Q: The target is an AraC effector-binding domain-containing protein from Alphaproteobacteria: MACSIVTVDRQLTAVVKAKVPFPEIPMAQRSARAAIDAALPSLDAGPLGRPLTRFRTPAKDALDMEIGTIVGQSFAGRGEIVPSDLPAGRAAHFQLKGPFDGMPGAWQTLFAWCAAEKLELTGINWEIYMPWQGVDPAKLETDLYALLA

The starting design is a 69-residue minibinder: NQFGEEFEELTDEEMEELLEQMQEFAEEVLEEMRRKAARGELDQDDFFVASSVFYYYAVVQAFFGYFRR

How does it sit?

A: All structures and outcomes here are computed, not measured. The binder's second helix lies across a largely hydrophobic surface that includes the target's Phe22, Phe55, Met103, Trp107 and Phe111. Its first helix touches the target's Phe22 and Phe100, while its N-terminal loop rests against the target's Pro58 to Lys60.

Q: What does N1D do?

A: The variant ranks about the same and is not kept. Neither Asn nor Asp at the binder's tip makes steady contact with the target.

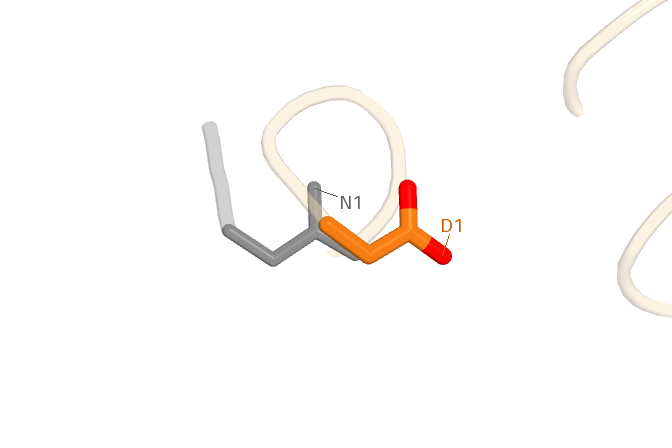
N1D, with no target residue near enough to draw; close-ups show old side chains in gray, new ones in orange and target residues in blue. Only one of the repeated predictions is pictured each time, with dashes for its possible hydrogen bonds; the description keeps to bonds found in a majority of the models.

Q: And M33I+Y55A?

A: It ranks worse. The binder's Ile33 meets the target's Phe100 just as Met did. Binder Tyr55, however, lay against the target's Phe55, Leu63, Trp107 and Phe111 and hydrogen-bonded to Asn125, and Ala reaches only Phe55 and Trp107. The vacated space is the likelier cause, though the substitutions came together.

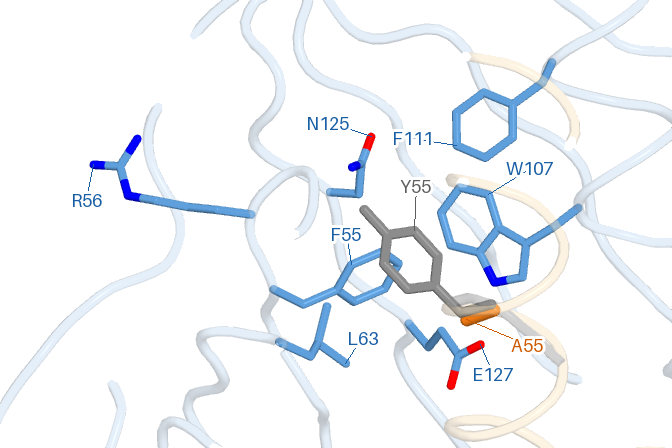
Y55A among the target's Phe55, Leu63, Trp107, Phe111 and Asn125.

Q: What about Y56W+A58L?

A: This ranks far worse. Binder Trp56 keeps Tyr's hydrophobic neighbours but loses its hydrogen bonds to the target backbone at Ala59 and Ala62. Binder Leu58 gains the target's Pro104 while leaving Gln108 and Phe111. Lost bonds or crowding could each contribute.

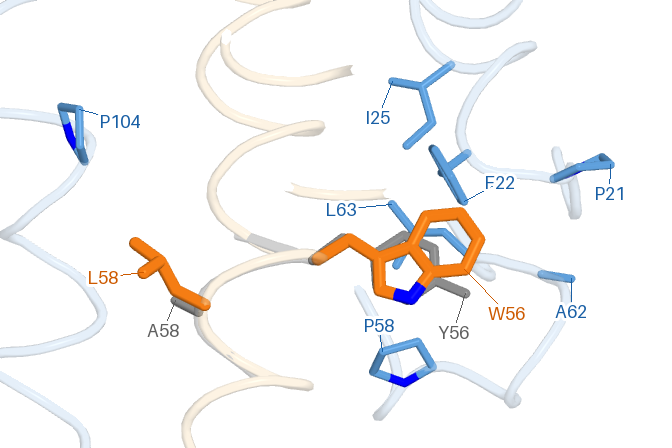
Y56W+A58L with the target's Phe22, Ile25, Ala62, Leu63 and Pro104.

Q: How does V53I fare?

A: Its rank is essentially unchanged, so Val stays. Ile adds the target's Pro26 to existing contacts with Phe22 and Ile25, without evident benefit.

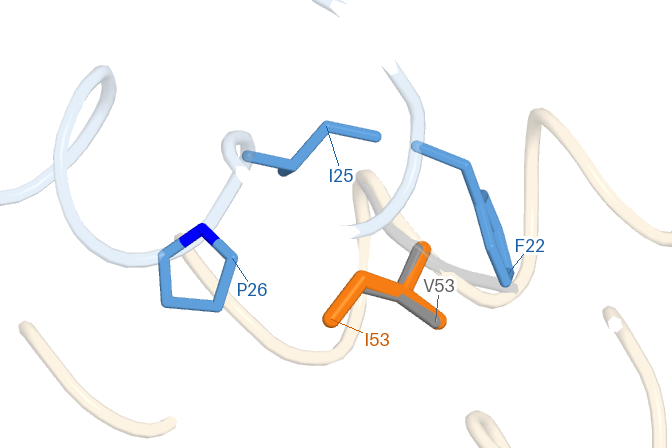
V53I beside the target's Phe22, Ile25 and Pro26.

Q: And A50F?

A: It ranks better and becomes the running best. Ala touched only the target's Met103, whereas Phe spans Phe100, Asp101, Met103 and Pro104. The ring probably fills a mostly hydrophobic space that a methyl group left open. The binder's Ser51 also gains a hydrogen bond to the target's Tyr129, although binder Leu30 and Arg34 loosen from Phe100.

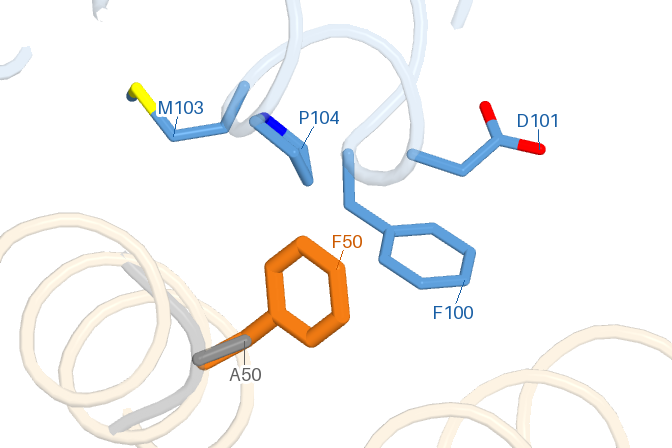
A50F with the target's Phe100, Asp101, Met103 and Pro104.

Q: What happens with A58M?

A: It is level with the running best and is set aside. Ala only grazed the target here, and Met settles against its Pro104 and Trp107. Elsewhere, the binder's Phe50 loses the target's Met103 and that Ser51–Tyr129 bond disappears, perhaps cancelling any gain.

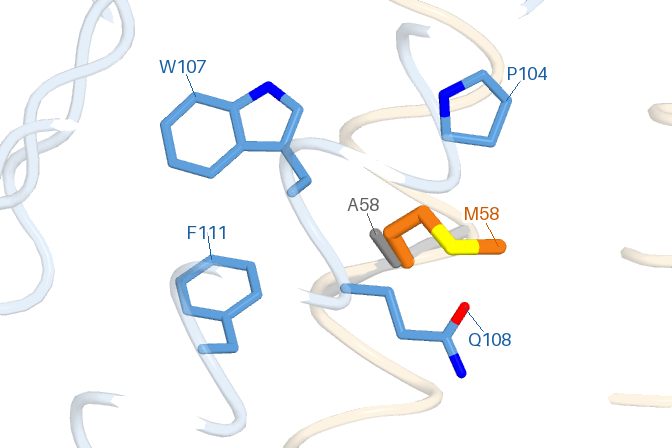
A58M near the target's Pro104, Trp107, Gln108 and Phe111.

Q: And E6L+V53I?

A: The pair ranks worse. Binder Ile53 has the same partners as Val. Binder Leu6 moves from the target's Ala59 to Thr57 and Pro58, removing a negative charge near Asp61. Since V53I was neutral on the starting design, suspicion falls on E6L, but the contacts don't explain the drop.

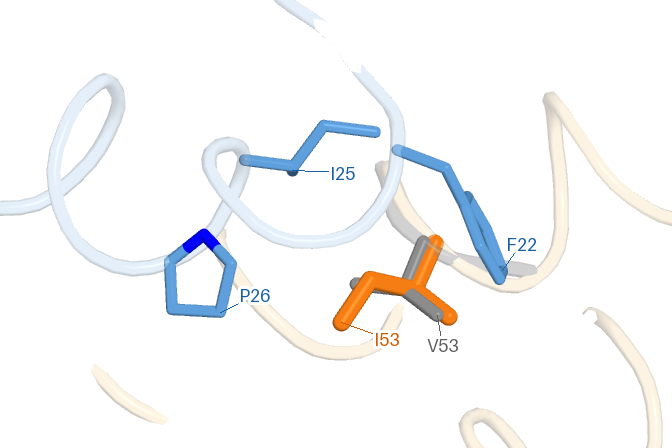
V53I against the target's Phe22, Ile25 and Pro26.

Q: How about D45E+F47L?

A: That ranks worse. Binder Glu45 brings its charge near the target's Asp37, a possible repulsion. Binder Leu47 keeps the target's Phe100 and Trp132 but lacks the ring's reach to Met103, Tyr129 and Thr142. Either change could be costly.

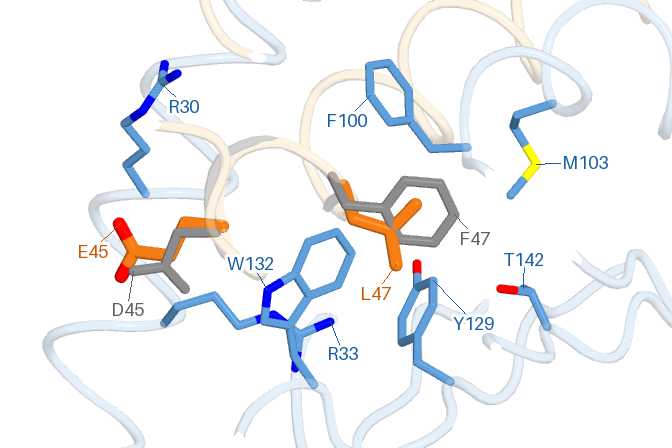
D45E+F47L with the target's Arg30, Arg33, Phe100, Tyr129 and Trp132.

Q: What does F47Y+F50L give?

A: A similar rank, and neither is adopted. Binder Tyr47 retains the ring's contacts and adds a hydrogen bond to the target's Thr142. Binder Leu50 holds the target's Phe100 and Met103 but gives up Asp101 and Pro104, which the binder's Arg34 and Leu30 pick up, respectively. Gains and losses may balance.

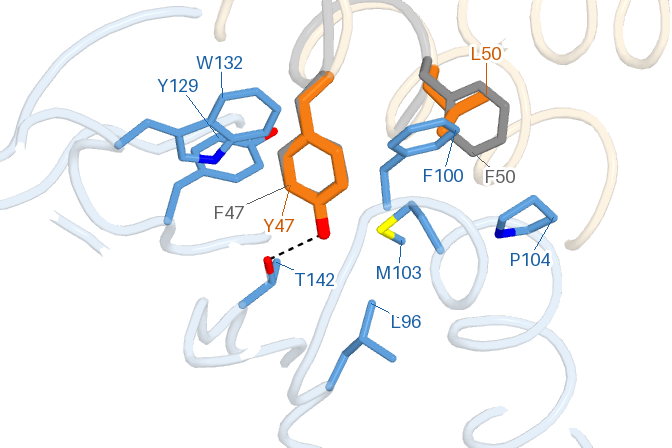
F47Y+F50L among the target's Phe100, Met103, Pro104, Trp132 and Thr142.

Q: And F47L alone?

A: It ranks worse. Leu again misses the target's Met103, Tyr129 and Thr142, and binder Leu42 slips off the target's Trp132. So F47L carries a penalty without D45E, suggesting this aromatic pocket needs a ring to fill it.

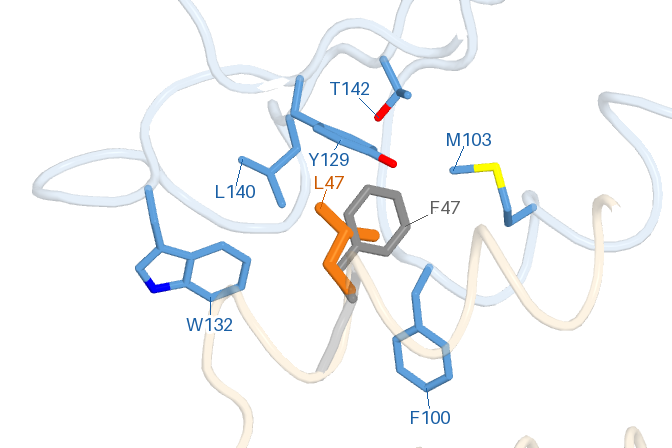
F47L with the target's Phe100, Met103, Tyr129, Trp132 and Thr142.

Q: What about V53L?

A: Leu ranks worse, despite touching the same target residues, Phe22, Ile25 and Pro26. Farther off, the binder's Gln44 loses a hydrogen bond to the backbone of the target's Met130. Val and Ile both branch close to the backbone, so Leu's different shape may fit less well and shift the helix.

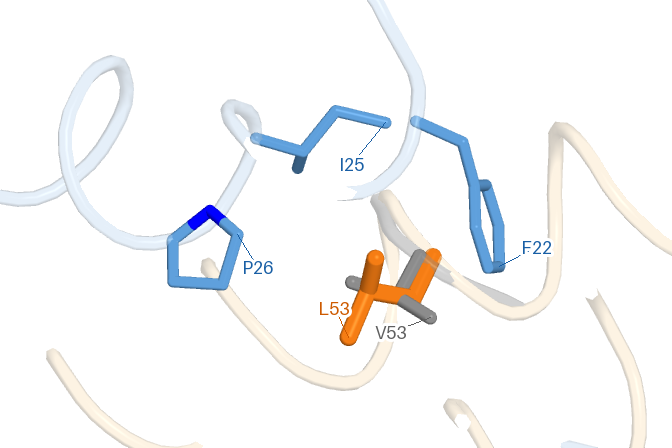
V53L beside the target's Phe22, Ile25 and Pro26.

Q: And F48W?

A: The variant ranks worse. Both rings lie against the target's Arg33, Pro51 and Tyr129, so the contacts offer no explanation. Trp may simply be too bulky.

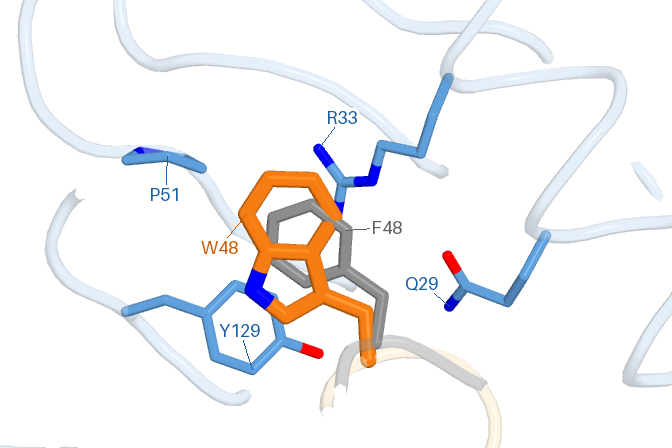
F48W with the target's Gln29, Arg33, Pro51 and Tyr129.

Q: How does F3M+V49W compare?

A: It roughly ties, leaving the running best in place. Binder Met3 keeps the target's Phe111 and Leu121 and adds Gly123, while binder Trp49 adds the target's Gln29 to Pro26 and Arg30. More contact does not necessarily mean stronger predicted binding.

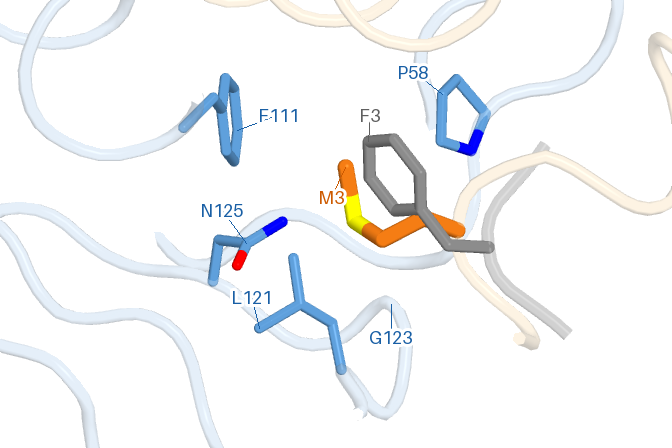
F3M near the target's Phe111, Leu121 and Gly123.

Q: And Q2R+F7L?

A: This ranks better, and both substitutions join the running best. Binder Arg2, like Gln, only brushes the target's Thr57. Binder Leu7 keeps the target's Ala59 and Lys60 but releases Pro58. Meanwhile the binder's Phe3, Leu18 and Phe67 gain the target's Gly123, Lys60 and Cys114, respectively. A smaller side chain may let the loop settle closer, but neither substitution can be credited alone.

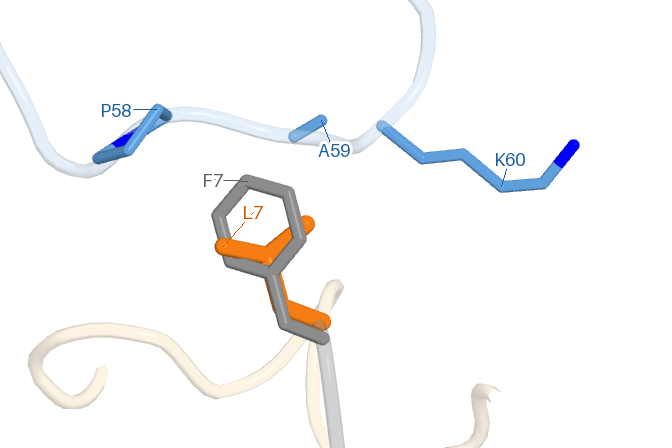
F7L beside the target's Pro58, Ala59 and Lys60.

Q: What does M33A do?

A: The rank barely moves, and Met is retained. Even Ala reaches the target's Phe100, so a long side chain seems dispensable. That also points toward Y55A as the trouble in M33I+Y55A.

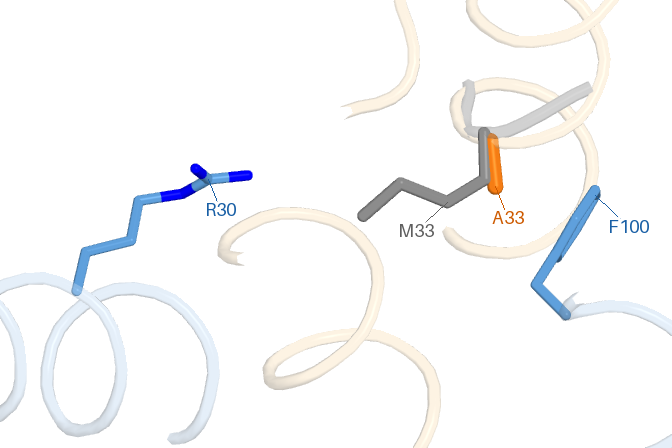
M33A with the target's Arg30 and Phe100.

Q: And N1D+A58M?

A: Together they rank about the same and are left out. Binder Asp1 has no steady partner. Binder Met58 again meets the target's Pro104 and Trp107, while binder Tyr55 loses the target's Phe111. Extra bulk here appears to trade one contact for another.

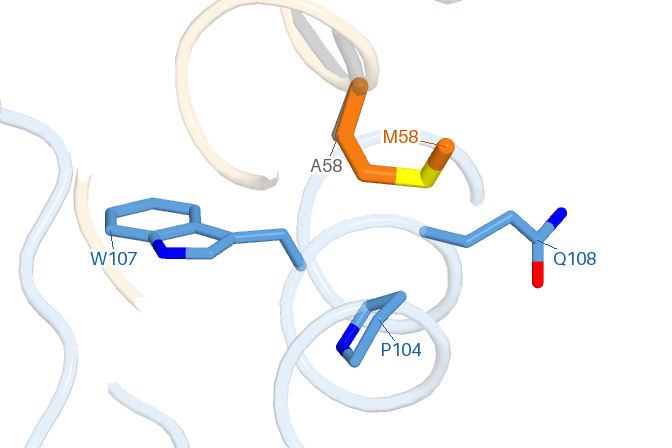
A58M near the target's Pro104, Trp107 and Gln108.

Q: What about L30R+Y55F?

A: There is no clear change in rank, so neither is kept. Binder position 30 stays marginal, skimming the target's Asp101 and Pro104 instead of Phe100. The binder's Phe55 preserves Tyr's packing without the hydrogen bond to the target's Asn125, suggesting the ring matters more than the hydroxyl.

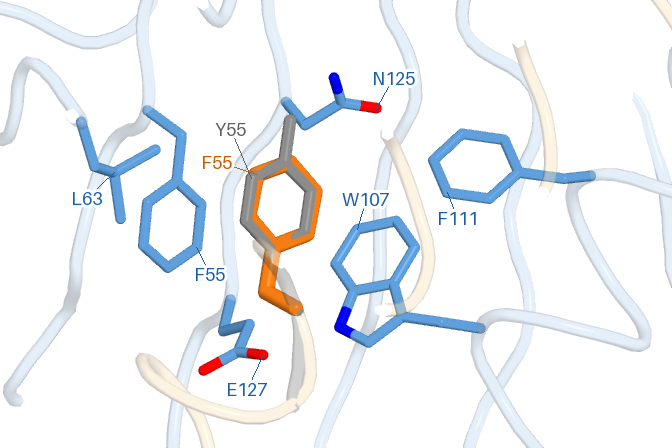
Y55F among the target's Phe55, Leu63, Trp107, Phe111 and Asn125.

Q: Which design is best overall?

A: The one carrying Q2R+F7L+A50F, which ranks better than the start and has a confidently predicted interface: NRFGEELEELTDEEMEELLEQMQEFAEEVLEEMRRKAARGELDQDDFFVFSSVFYYYAVVQAFFGYFRR

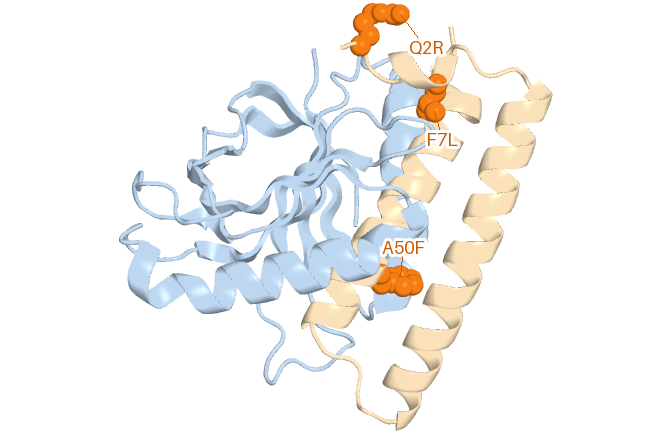
The final complex, with the target pale blue, the binder pale orange and side chains that differ from the start as orange spheres.

Q: What does this target want from a binder?

A: The predictions favor a helix presenting well-fitted hydrophobic side chains. Binder position 47 suits an aromatic ring beside the target's Tyr129 and Trp132. Position 50 prefers Phe to Ala against the target's Phe100 and Met103, with Leu tolerated alongside binder Tyr47. Position 48 favors Phe, and 53 takes Val or Ile.

On evidence from paired substitutions, binder position 55 appears to need a ring near the target's Trp107 and Phe111, and 56 suits Tyr, whose hydroxyl can bond to the target's loop backbone. Arg2 with Leu7 is favored in the binder's own loop.

The predictions argue against Leu at binder positions 47 or 53 and Trp at 48, and against the pairs M33I+Y55A, E6L+V53I and especially Y56W+A58L. Binder positions 1 and 33 look permissive, and enlarging 58 brings no predicted gain.